# Minibinder design against a Photorhabdus luminescens protein

The target is a protein, or possibly one domain of it, listed as Photorhabdus luminescens subsp. laumondii TTO1 complete genome segment 13/17.

Target sequence: MHISLPHWICEEDMQLFATRLKEAREARKMTQARLAELLNVDRRVYNRWERGASVPQLDAVVRIAQVLQSSLDSLVGLEPMTPPQIHNPRLQALVMQMDSLSDEDQQALIVLMDSLLKRSKMTQLLTS

Starting minibinder: NEKKKKRKERRERRFKKRRQIYRQFDEAGINSDGIEDDDDEDDDDYDINAEIRRIMRILYPKYPKRMRLLFRSHPYLRALFLQ

Here is the predicted structure of the unmutated complex.
């Protein structure tokens, strides 16, 4: 069964993704065949993405961004709704749900995230 | 179930063959970007060898020296091209 996109995804959005995908690939000087190989997808499938004939599933978009070292925003062409830009789509999905948490639970997450970021920054300073 | 298994095996075989051939094009410096493949792989009349031959016949005028070198390195591609 082909996955049907919602009616709010129009041909213009598919063509924008296709254009940005092509630009990102060409910036890396890769052929379609080479990128399809790195993504472990058929070149036929990849070619349809670049023509705007289909849109990859979210997990494939993440792999594309990783291989091309591009942000998700630069590839998808949709204006991100607030909240903040998070390139990991699994983390992005979780963040979208966090606003439904109690204020106490949200504060606990903020403290944890702040602590992890400070630890990461300190580790970088001490090992460089 | 047997029909689904045969279709999956056929798709996997064709996937691996296309990947190998496009890798060989890339190693030879032959750019196949923009060439559209046949859309209906599950059609009983689909012939992957005919599709690859069509692609090579589009590429040969663009890269005649590199195609000749490719054929020397990979005689099965030459045989397929000449069919």
């Amino acid at each position: 069964m082909h996955i049907s996109l919602p009616h709010w995804i129009c041909e213009e959005d598919m063509q924008l993704f296709a254009t940005r995908l092509k630009e990102a690939r060409e910036a890396r000087k890769m052929t379609q065949a080479r990128l399809a190989e790195l993504l472990n997808v058929d070149r036929r499938v990849y070619n349809r993405w670049e023509r705007g004939a289909s849109v990859p599933q979210l997990d494939a978009v993440v792999r594309i961004a990783q291989v091309l070292q591009s942000s998700l925003d630069s590839l998808v062409g949709l204006e991100p709704m607030t909240p903040p830009q998070i390139h990991n789509p699994r983390l992005q999905a979780l963040v979208m749900q966090m606003d439904s948490l109690s204020d106490e639970d949200q504060q606990a997450l903020i403290v944890l995230m702040d602590s992890l970021l400070k630890r990461s920054k300190m580790t970088q300073l001490l090992t460089s | 179930n047997e029909k689904k298994k045969k279709r999956k095996e056929r798709r996997e075989r064709r996937f691996k063959k296309r990947r190998q051939i496009y890798r060989q094009f890339d190693e030879a410096g032959i750019n196949s970007d923009g060439i559209e493949d046949d859309d209906d792989e599950d059609d009983d009349d689909y012939d992957i060898n005919a599709e690859i031959r069509r692609i090579m016949r589009i590429l040969y005028p663009k890269y005649p020296k590199r195609m000749r070198l490719l054929f020397r390195s990979h005689p099965y591609l030459r045989a397929l091209f000449l069919q």

All structures and outcomes described here are predictions from a structural model, and none has been verified by measurement.

## The binder's first helix and the loop after it

Step 1 applies Phe15Leu/Arg23Leu/Glu36Met to the starting binder, and predicted binding is much weaker. In the parent sequence, binder Phe15 rests against target Val41 and Asp42, while binder Arg23 and Glu36 form salt bridges with target Glu37 and Arg51, respectively. The variant cannot be placed reliably on the target. Replacing two charged partners with hydrophobic side chains is a plausible cause, though the smaller residue at 15 may also contribute.

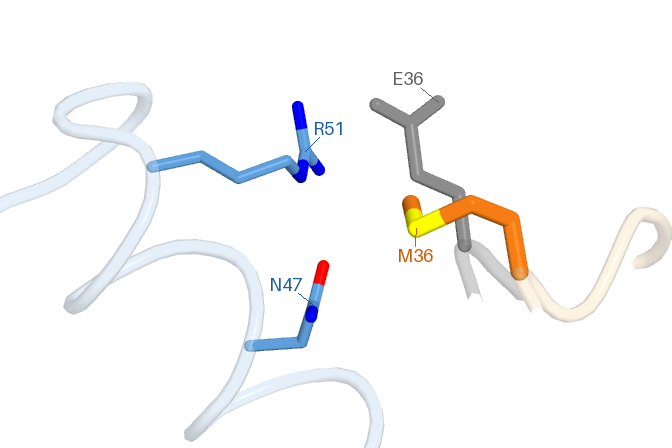
Glu36Met near target Asn47 and Arg51, with the old side chain in gray, the new one in orange and target residues in blue. The close-ups each come from a single predicted structure, whose polar contacts are dashed; the discussion ignores those that don't recur across predictions.

Step 2, Phe15Met/Arg19Tyr/Tyr22Glu, is expected to reduce affinity sharply. Binder Arg19 normally lies against target Glu37 and hydrogen bonds to target Asn40. Binder Tyr22 covers target Ala33 and Arg43, with a hydrogen bond to the latter. No dependable binding mode emerges, perhaps because the helix gives up its rings at 15 and 22 along with a positive charge beside an acidic target residue.

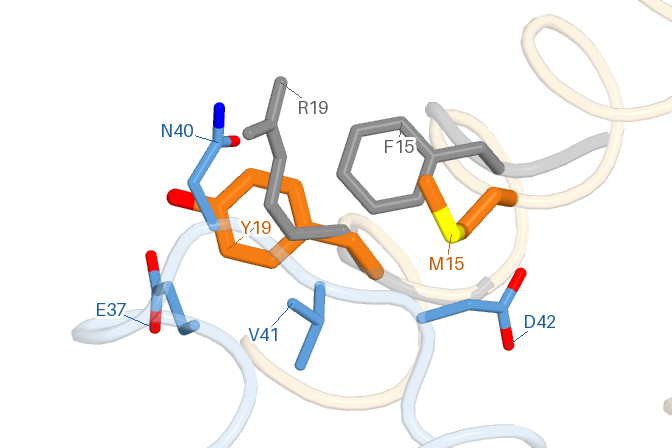
Arg19Tyr and Phe15Met overlaid on the parent pose, with target Glu37, Asn40, Val41 and Asp42.

Arg18His/Asp26Arg/Asp33Gln, in step 3, is computed to be highly unfavorable. In the parent sequence, binder Arg18 pairs with target Asp42, binder Asp26 hydrogen bonds to target Thr31, and binder Asp33 pairs with target Arg25. Neither glutamine nor a mostly neutral histidine is suited to preserving those salt bridges, which may be why the variant's position is uncertain.

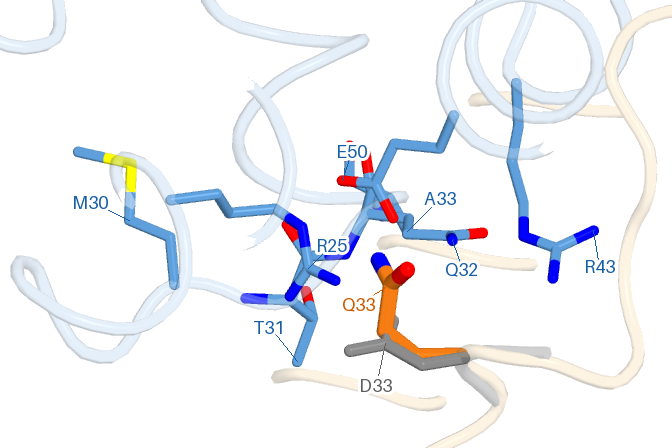
Asp33Gln overlaid on the parent pose, near target Arg25, Thr31, Gln32 and Arg43.

## The loop beside target Arg43 and Arg44

Step 4 introduces Gly34Asp/Asp39Glu/Glu41Asp, and predicted binding is much stronger. Binder Asp34 only grazes target Arg43, and binder Glu39 retains the backbone hydrogen bond to target Arg44. The shorter Asp41 keeps its salt bridge with target Arg44 and now also packs against it, though it remains near the like charge of target Asp42.

Elsewhere, binder Asp33 gains backbone hydrogen bonds to target Arg43 and Asn47. Replacing a flexible glycine may help the loop settle, and an extra acid suits an arginine-rich surface, but no single swap can be credited. All three are carried forward into the parent sequence.

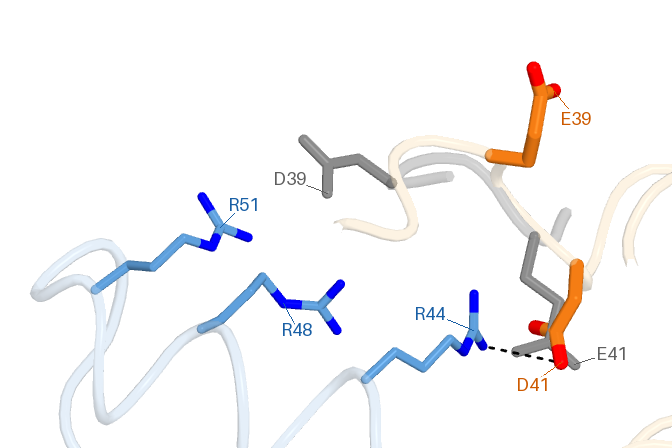
Glu41Asp and Asp39Glu with target Arg44, Arg48 and Arg51.

## Around target Glu37 and Arg51

In step 5, Arg23His/Asp26Ile/Glu36Pro is expected to reduce affinity greatly. The swaps remove the arginine that pairs with target Glu37, the aspartate that hydrogen bonds to target Thr31 and the glutamate lying against target Arg51. The modelled complex is too uncertain to show new contacts. However, an isoleucine side chain cannot hydrogen bond, and proline may restrict the loop's shape.

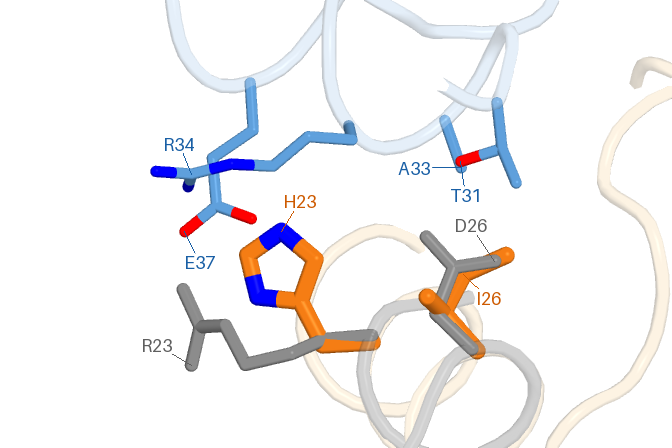
Asp26Ile and Arg23His overlaid on the parent pose, with target Thr31, Ala33, Arg34 and Glu37.

With Arg19Met/Arg23His/Phe81Tyr in step 6, predicted binding is reduced. Binder Met19 still touches target Glu37 but lacks the hydrogen bond to target Asn40. Binder His23 packs against target Glu37 and hydrogen bonds to it, in place of a salt bridge. Binder position 81 makes no lasting contact either way. The loss of positive charge near target Glu37 probably outweighs a new contact between binder Phe15 and target Asn40.

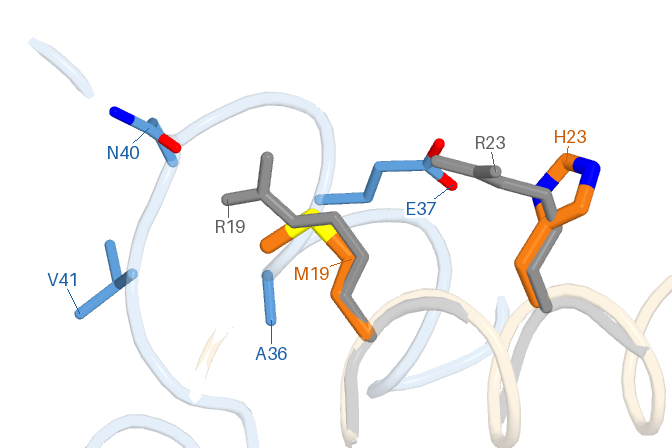
Arg19Met and Arg23His with target Ala36, Glu37, Asn40 and Val41.

Step 7, Arg19Tyr/Asp33Asn/Glu36Gln, is computed to be strongly unfavorable. Binder Asp33 pairs with target Arg25, sits against target Thr31 and Gln32, and hydrogen bonds to the latter's backbone. The amides at 33 and 36 preserve shape but remove negative charge beside target Arg25 and Arg51, while Tyr19 removes positive charge beside target Glu37. The variant has no reliable placement, suggesting that charge matters at one or more of these sites.

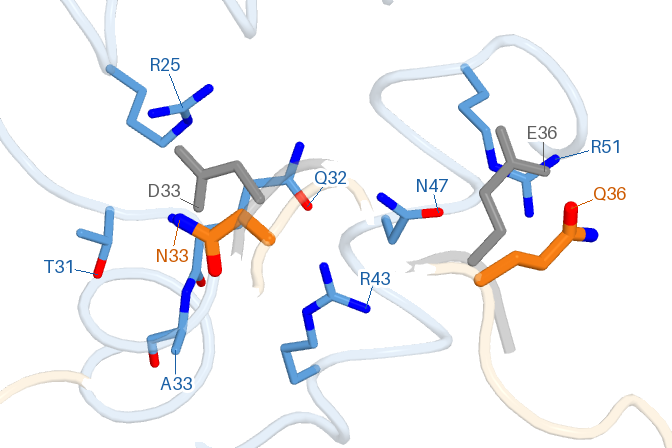
Asp33Asn and Glu36Gln overlaid on the parent pose, near target Arg25, Gln32, Asn47 and Arg51.

## The target surface from Val41 to Arg48

Step 8 makes the swaps Phe15Met/Tyr22Ile/Asp41Gly, and predicted binding is far weaker. The binder loses the rings that cover target Val41, Asp42, Ala33 and Arg43, as well as the carboxylate that pairs with target Arg44. No clear bound arrangement is found. Aliphatic side chains may be poor substitutes for the rings, and glycine may also loosen the loop.

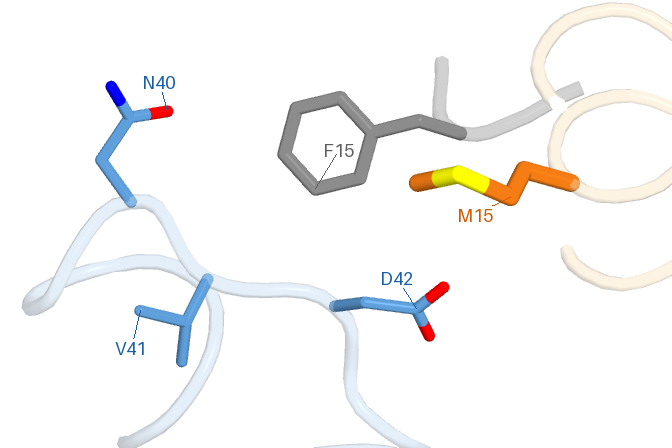
Phe15Met with target Asn40, Val41 and Asp42.

Asp33Leu/Ile35Asp/Asp37Trp, in step 9, is expected to reduce affinity substantially. Leucine cannot reproduce the salt bridge from binder Asp33 to target Arg25. The other swaps alter binder Ile35, whose backbone hydrogen bonds to target Arg43, and put a bulky ring where binder Asp37 meets target Arg44. The variant's docking is unresolved, and the new acid at 35 apparently does not make up for these changes.

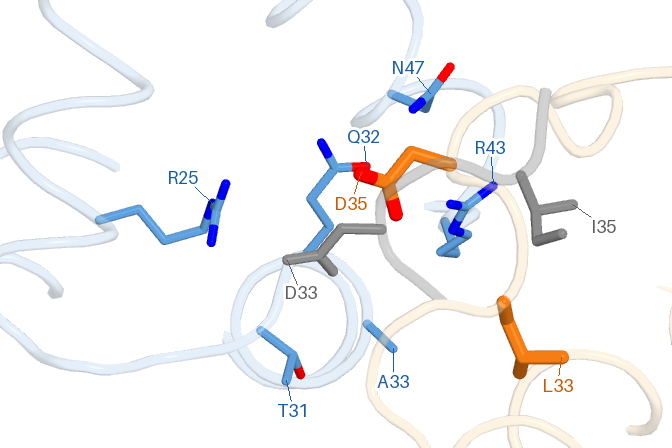
Asp33Leu and Ile35Asp overlaid on the parent pose, near target Arg25, Gln32, Arg43 and Asn47.

Step 10, Arg19Glu/Glu36Asp/Asp40Glu, is computed to be unfavorable. Binder Glu19 still lies against target Glu37, but the two now carry the same charge and probably repel. The shorter Asp36 no longer holds contact with target Arg51, and Glu40 loses a marginal contact with target Arg44. The salt bridge from binder Arg18 to target Asp42 and the backbone bond from binder Asp33 to target Asn47 also disappear, although binder Asp41 is no longer close to the like charge of target Asp42.

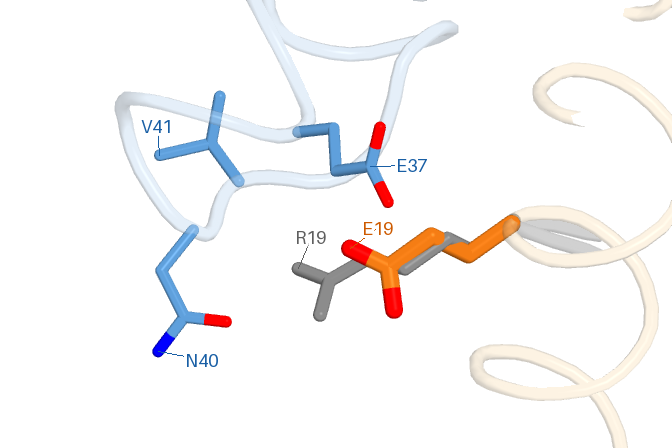
Arg19Glu with target Glu37, Asn40 and Val41.

After Arg19Lys/Tyr22Gly/Asp37Tyr in step 11, predicted binding is greatly reduced. Binder Lys19 keeps contact with target Glu37 but drops the bond to target Asn40, and Gly22 hardly reaches target Ala33. Binder Tyr37 spreads across target Arg43, Arg44 and Asn47 and forms new hydrogen bonds. The binder shifts, however, losing the backbone bonds from its Asp33 to target Arg43 and Asn47 and from its Ile35 to target Arg43. Local gains seem unable to offset the wider disruption.

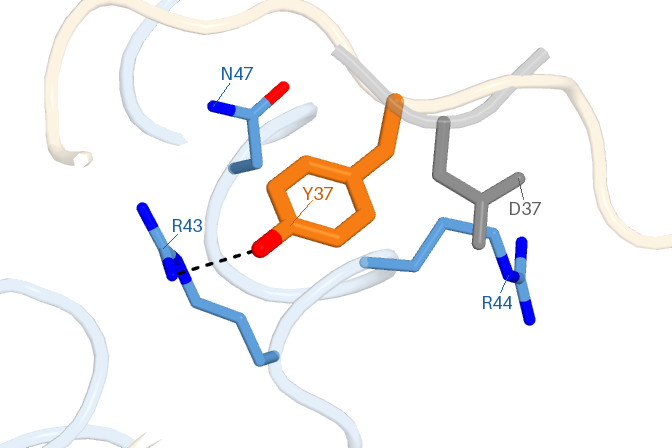
Asp37Tyr with target Arg43, Arg44 and Asn47.

Step 12 introduces Asn1Gly/Lys17Leu/Asp37Glu, and predicted binding is essentially unchanged. Binder positions 1 and 17 have no persistent target contact before or after. The longer binder Glu37 stays against target Arg44, adding a salt bridge to target Arg43 and a backbone hydrogen bond to target Arg48. The contacts do not explain why no gain follows, and the swaps are not kept.

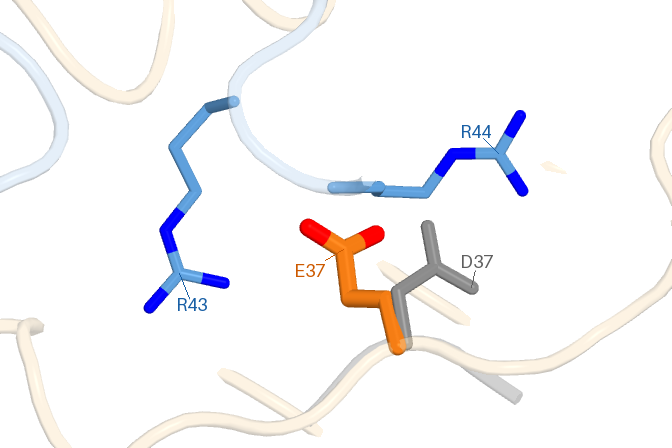
Asp37Glu with target Arg43 and Arg44.

## Helix and loop partners of target Glu37, Thr31 and Arg51

In step 13, Arg19Tyr/Arg23Gln/Glu36Lys is computed to be very unfavorable. Both binder arginines facing target Glu37 become neutral residues, and the acid beside target Arg51 becomes a positive lysine. The variant has no well-defined position, consistent with poorer charge matching at both sites.

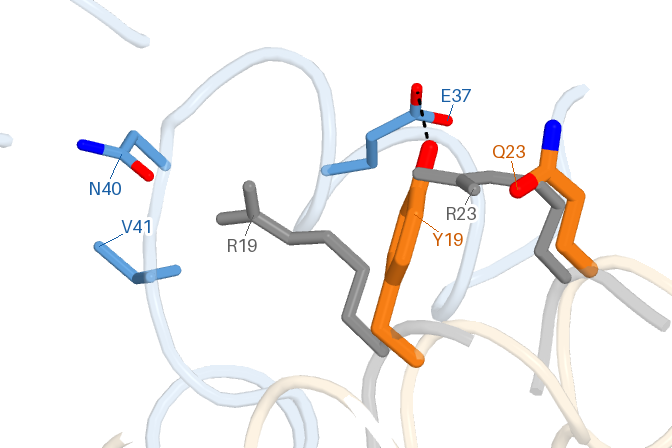
Arg19Tyr and Arg23Gln with target Glu37, Asn40 and Val41.

Step 14, Arg19Asn/Glu36Leu/Glu39Asp, leaves predicted binding much weaker. Binder Asn19 loses the arginine's contacts with target Glu37 and Asn40, probably because it is too short. Binder Leu36 still leans on target Arg51 but offers no opposite charge, and Asp39 retains the backbone bond to target Arg44. Positions 19 and 36 are the likelier causes, although the reversal at 39 cannot be excluded.

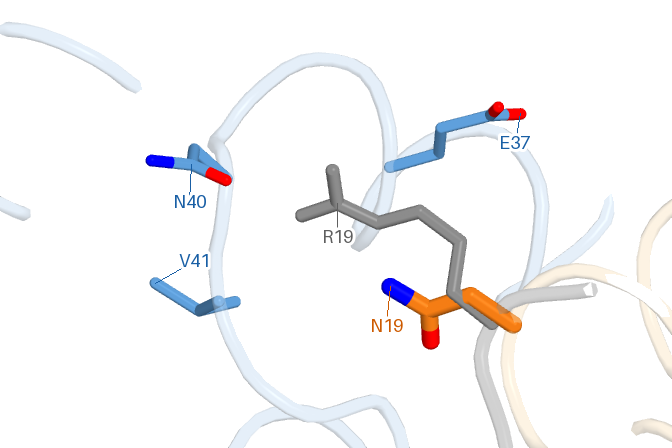
Arg19Asn with target Glu37, Asn40 and Val41.

Tyr22Glu/Asp26Asn/Glu39Leu, in step 15, is expected to reduce affinity by a wide margin. The swaps remove the ring over target Ala33 and Arg43, neutralize the partner of target Thr31, and put a hydrophobic residue where the binder backbone bonds to target Arg44. No trustworthy complex results. Tyr22Glu also appears in step 2, which points toward the lost ring without isolating it.

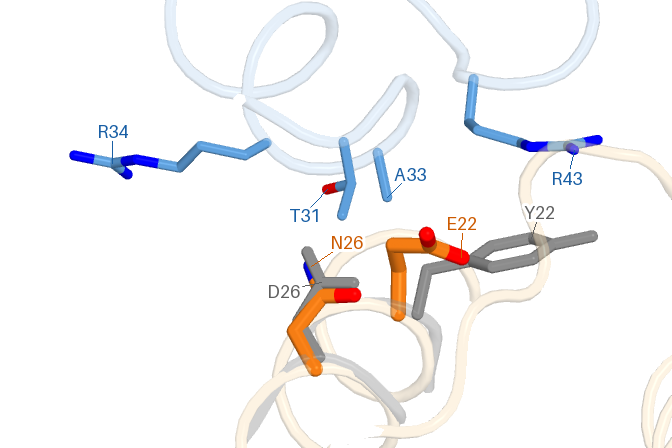
Tyr22Glu and Asp26Asn overlaid on the parent pose, with target Thr31, Ala33, Arg34 and Arg43.

## The binder's acidic loop and its flanking helices

Step 16 applies Asp37Glu/Glu51Ser/Met56Gln, and predicted binding is improved. Binder Glu37 keeps the contact with target Arg44 and adds a backbone hydrogen bond to target Arg48. Positions 51 and 56, in the binder's second helix, make no sustained target contact in either form. Asp37Glu brings no net gain in step 12, so the accompanying swaps may matter indirectly, in ways the contacts do not reveal. All three swaps join the parent sequence.

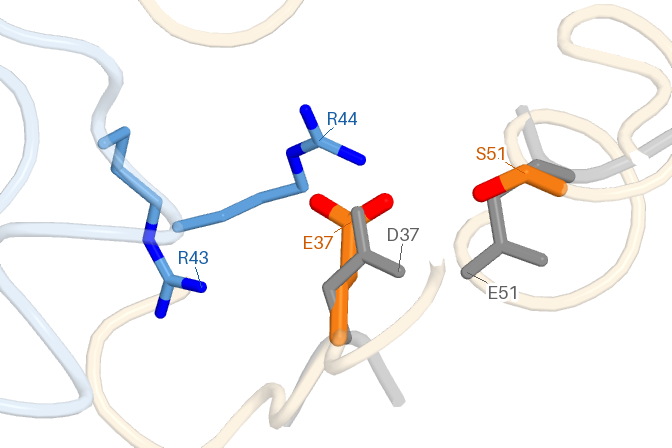
Asp37Glu and Glu51Ser, shown with target Arg43 and Arg44.

With Arg18Lys/Asp33Ser/Asp41Leu in step 17, predicted binding is far weaker. In the parent sequence, these binder positions form salt bridges with target Asp42, Arg25 and Arg44, respectively. Lysine preserves its position's charge, but serine and leucine do not. The missing acids may explain why the variant cannot be docked with confidence.

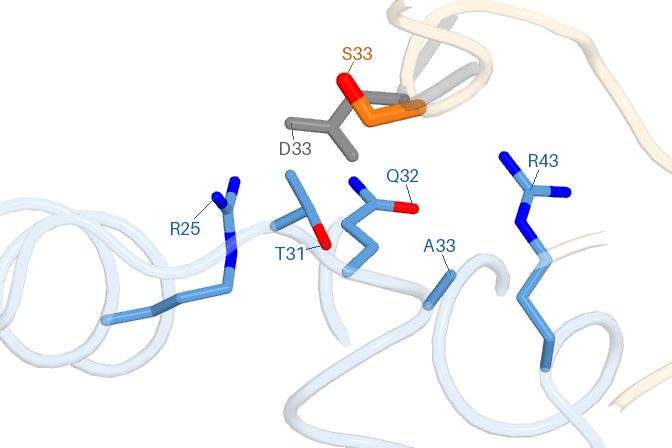
Asp33Ser overlaid on the parent pose, near target Arg25, Thr31, Gln32 and Arg43.

Step 18, Phe15Tyr/Tyr22Val/Asp34Leu, is computed to be strongly unfavorable. Binder position 15 gains a hydroxyl near target Val41 and Asp42, Val22 lacks the ring and hydroxyl that engage target Arg43, and Leu34 removes an acid at the edge of that same arginine. The binding mode is uncertain, but the outcome matches every other step that replaces binder Tyr22.

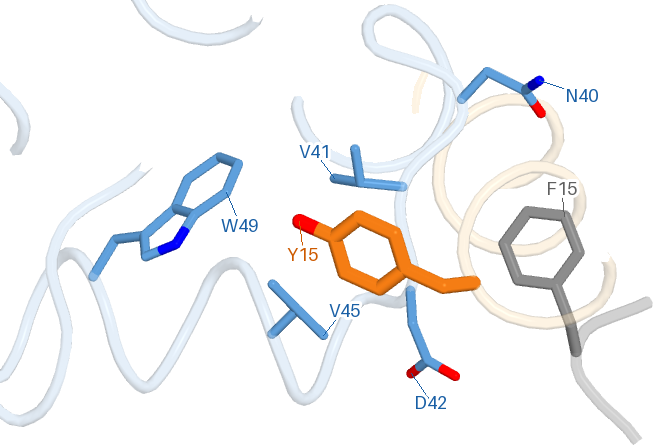
Phe15Tyr overlaid on the parent pose, with target Asn40, Val41, Asp42, Val45 and Trp49.

## The whole interface

The best design is the one from step 16, which differs from the start by Gly34Asp/Asp37Glu/Asp39Glu/Glu41Asp/Glu51Ser/Met56Gln. Its predicted binding is much stronger than that of the starting binder, and its interface is modelled with confidence.

Final sequence: NEKKKKRKERRERRFKKRRQIYRQFDEAGINSDDIEEDEDDDDDDYDINASIRRIQRILYPKYPKRMRLLFRSHPYLRALFLQ

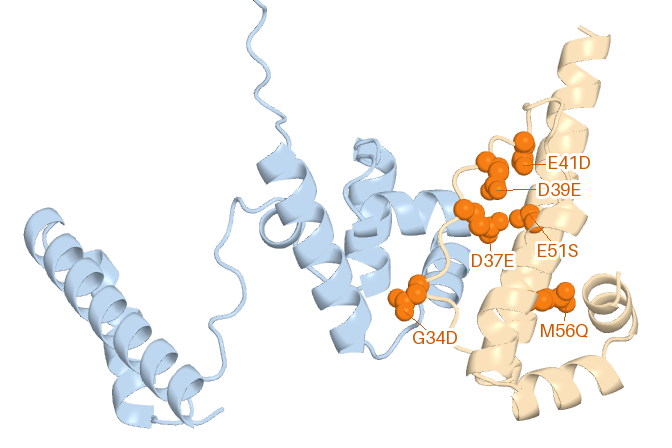
The final complex, with the target in pale blue, the binder in pale orange and side chains that differ from the start as orange spheres.

On the binder's first helix, the predictions favor aromatic side chains at 15 and 22, with phenylalanine against target Val41 and Asp42 and tyrosine against target Ala33 and Arg43. They also favor long, positive side chains, with binder Arg18 facing target Asp42 and binder Arg19 and Arg23 facing target Glu37. Binder Asp26 supplies a hydrogen bond to target Thr31.

In the loop, the predictions favor acids matched to the target's arginines. Binder Asp33 pairs with target Arg25, Glu36 with target Arg51, Asp38 with target Arg48 and Arg51, and Asp41 with target Arg44. Loop shape appears to matter too, since binder positions 33, 35, 37 and 39 make backbone hydrogen bonds along target Arg43, Arg44, Asn47 and Arg48.

Because the swaps come in groups, these preferences are inferences. Taken together, the predictions argue against removing the helix's rings, neutralizing or reversing its charges near target Glu37, and replacing the loop's contacting acids with neutral, bulky or positive residues.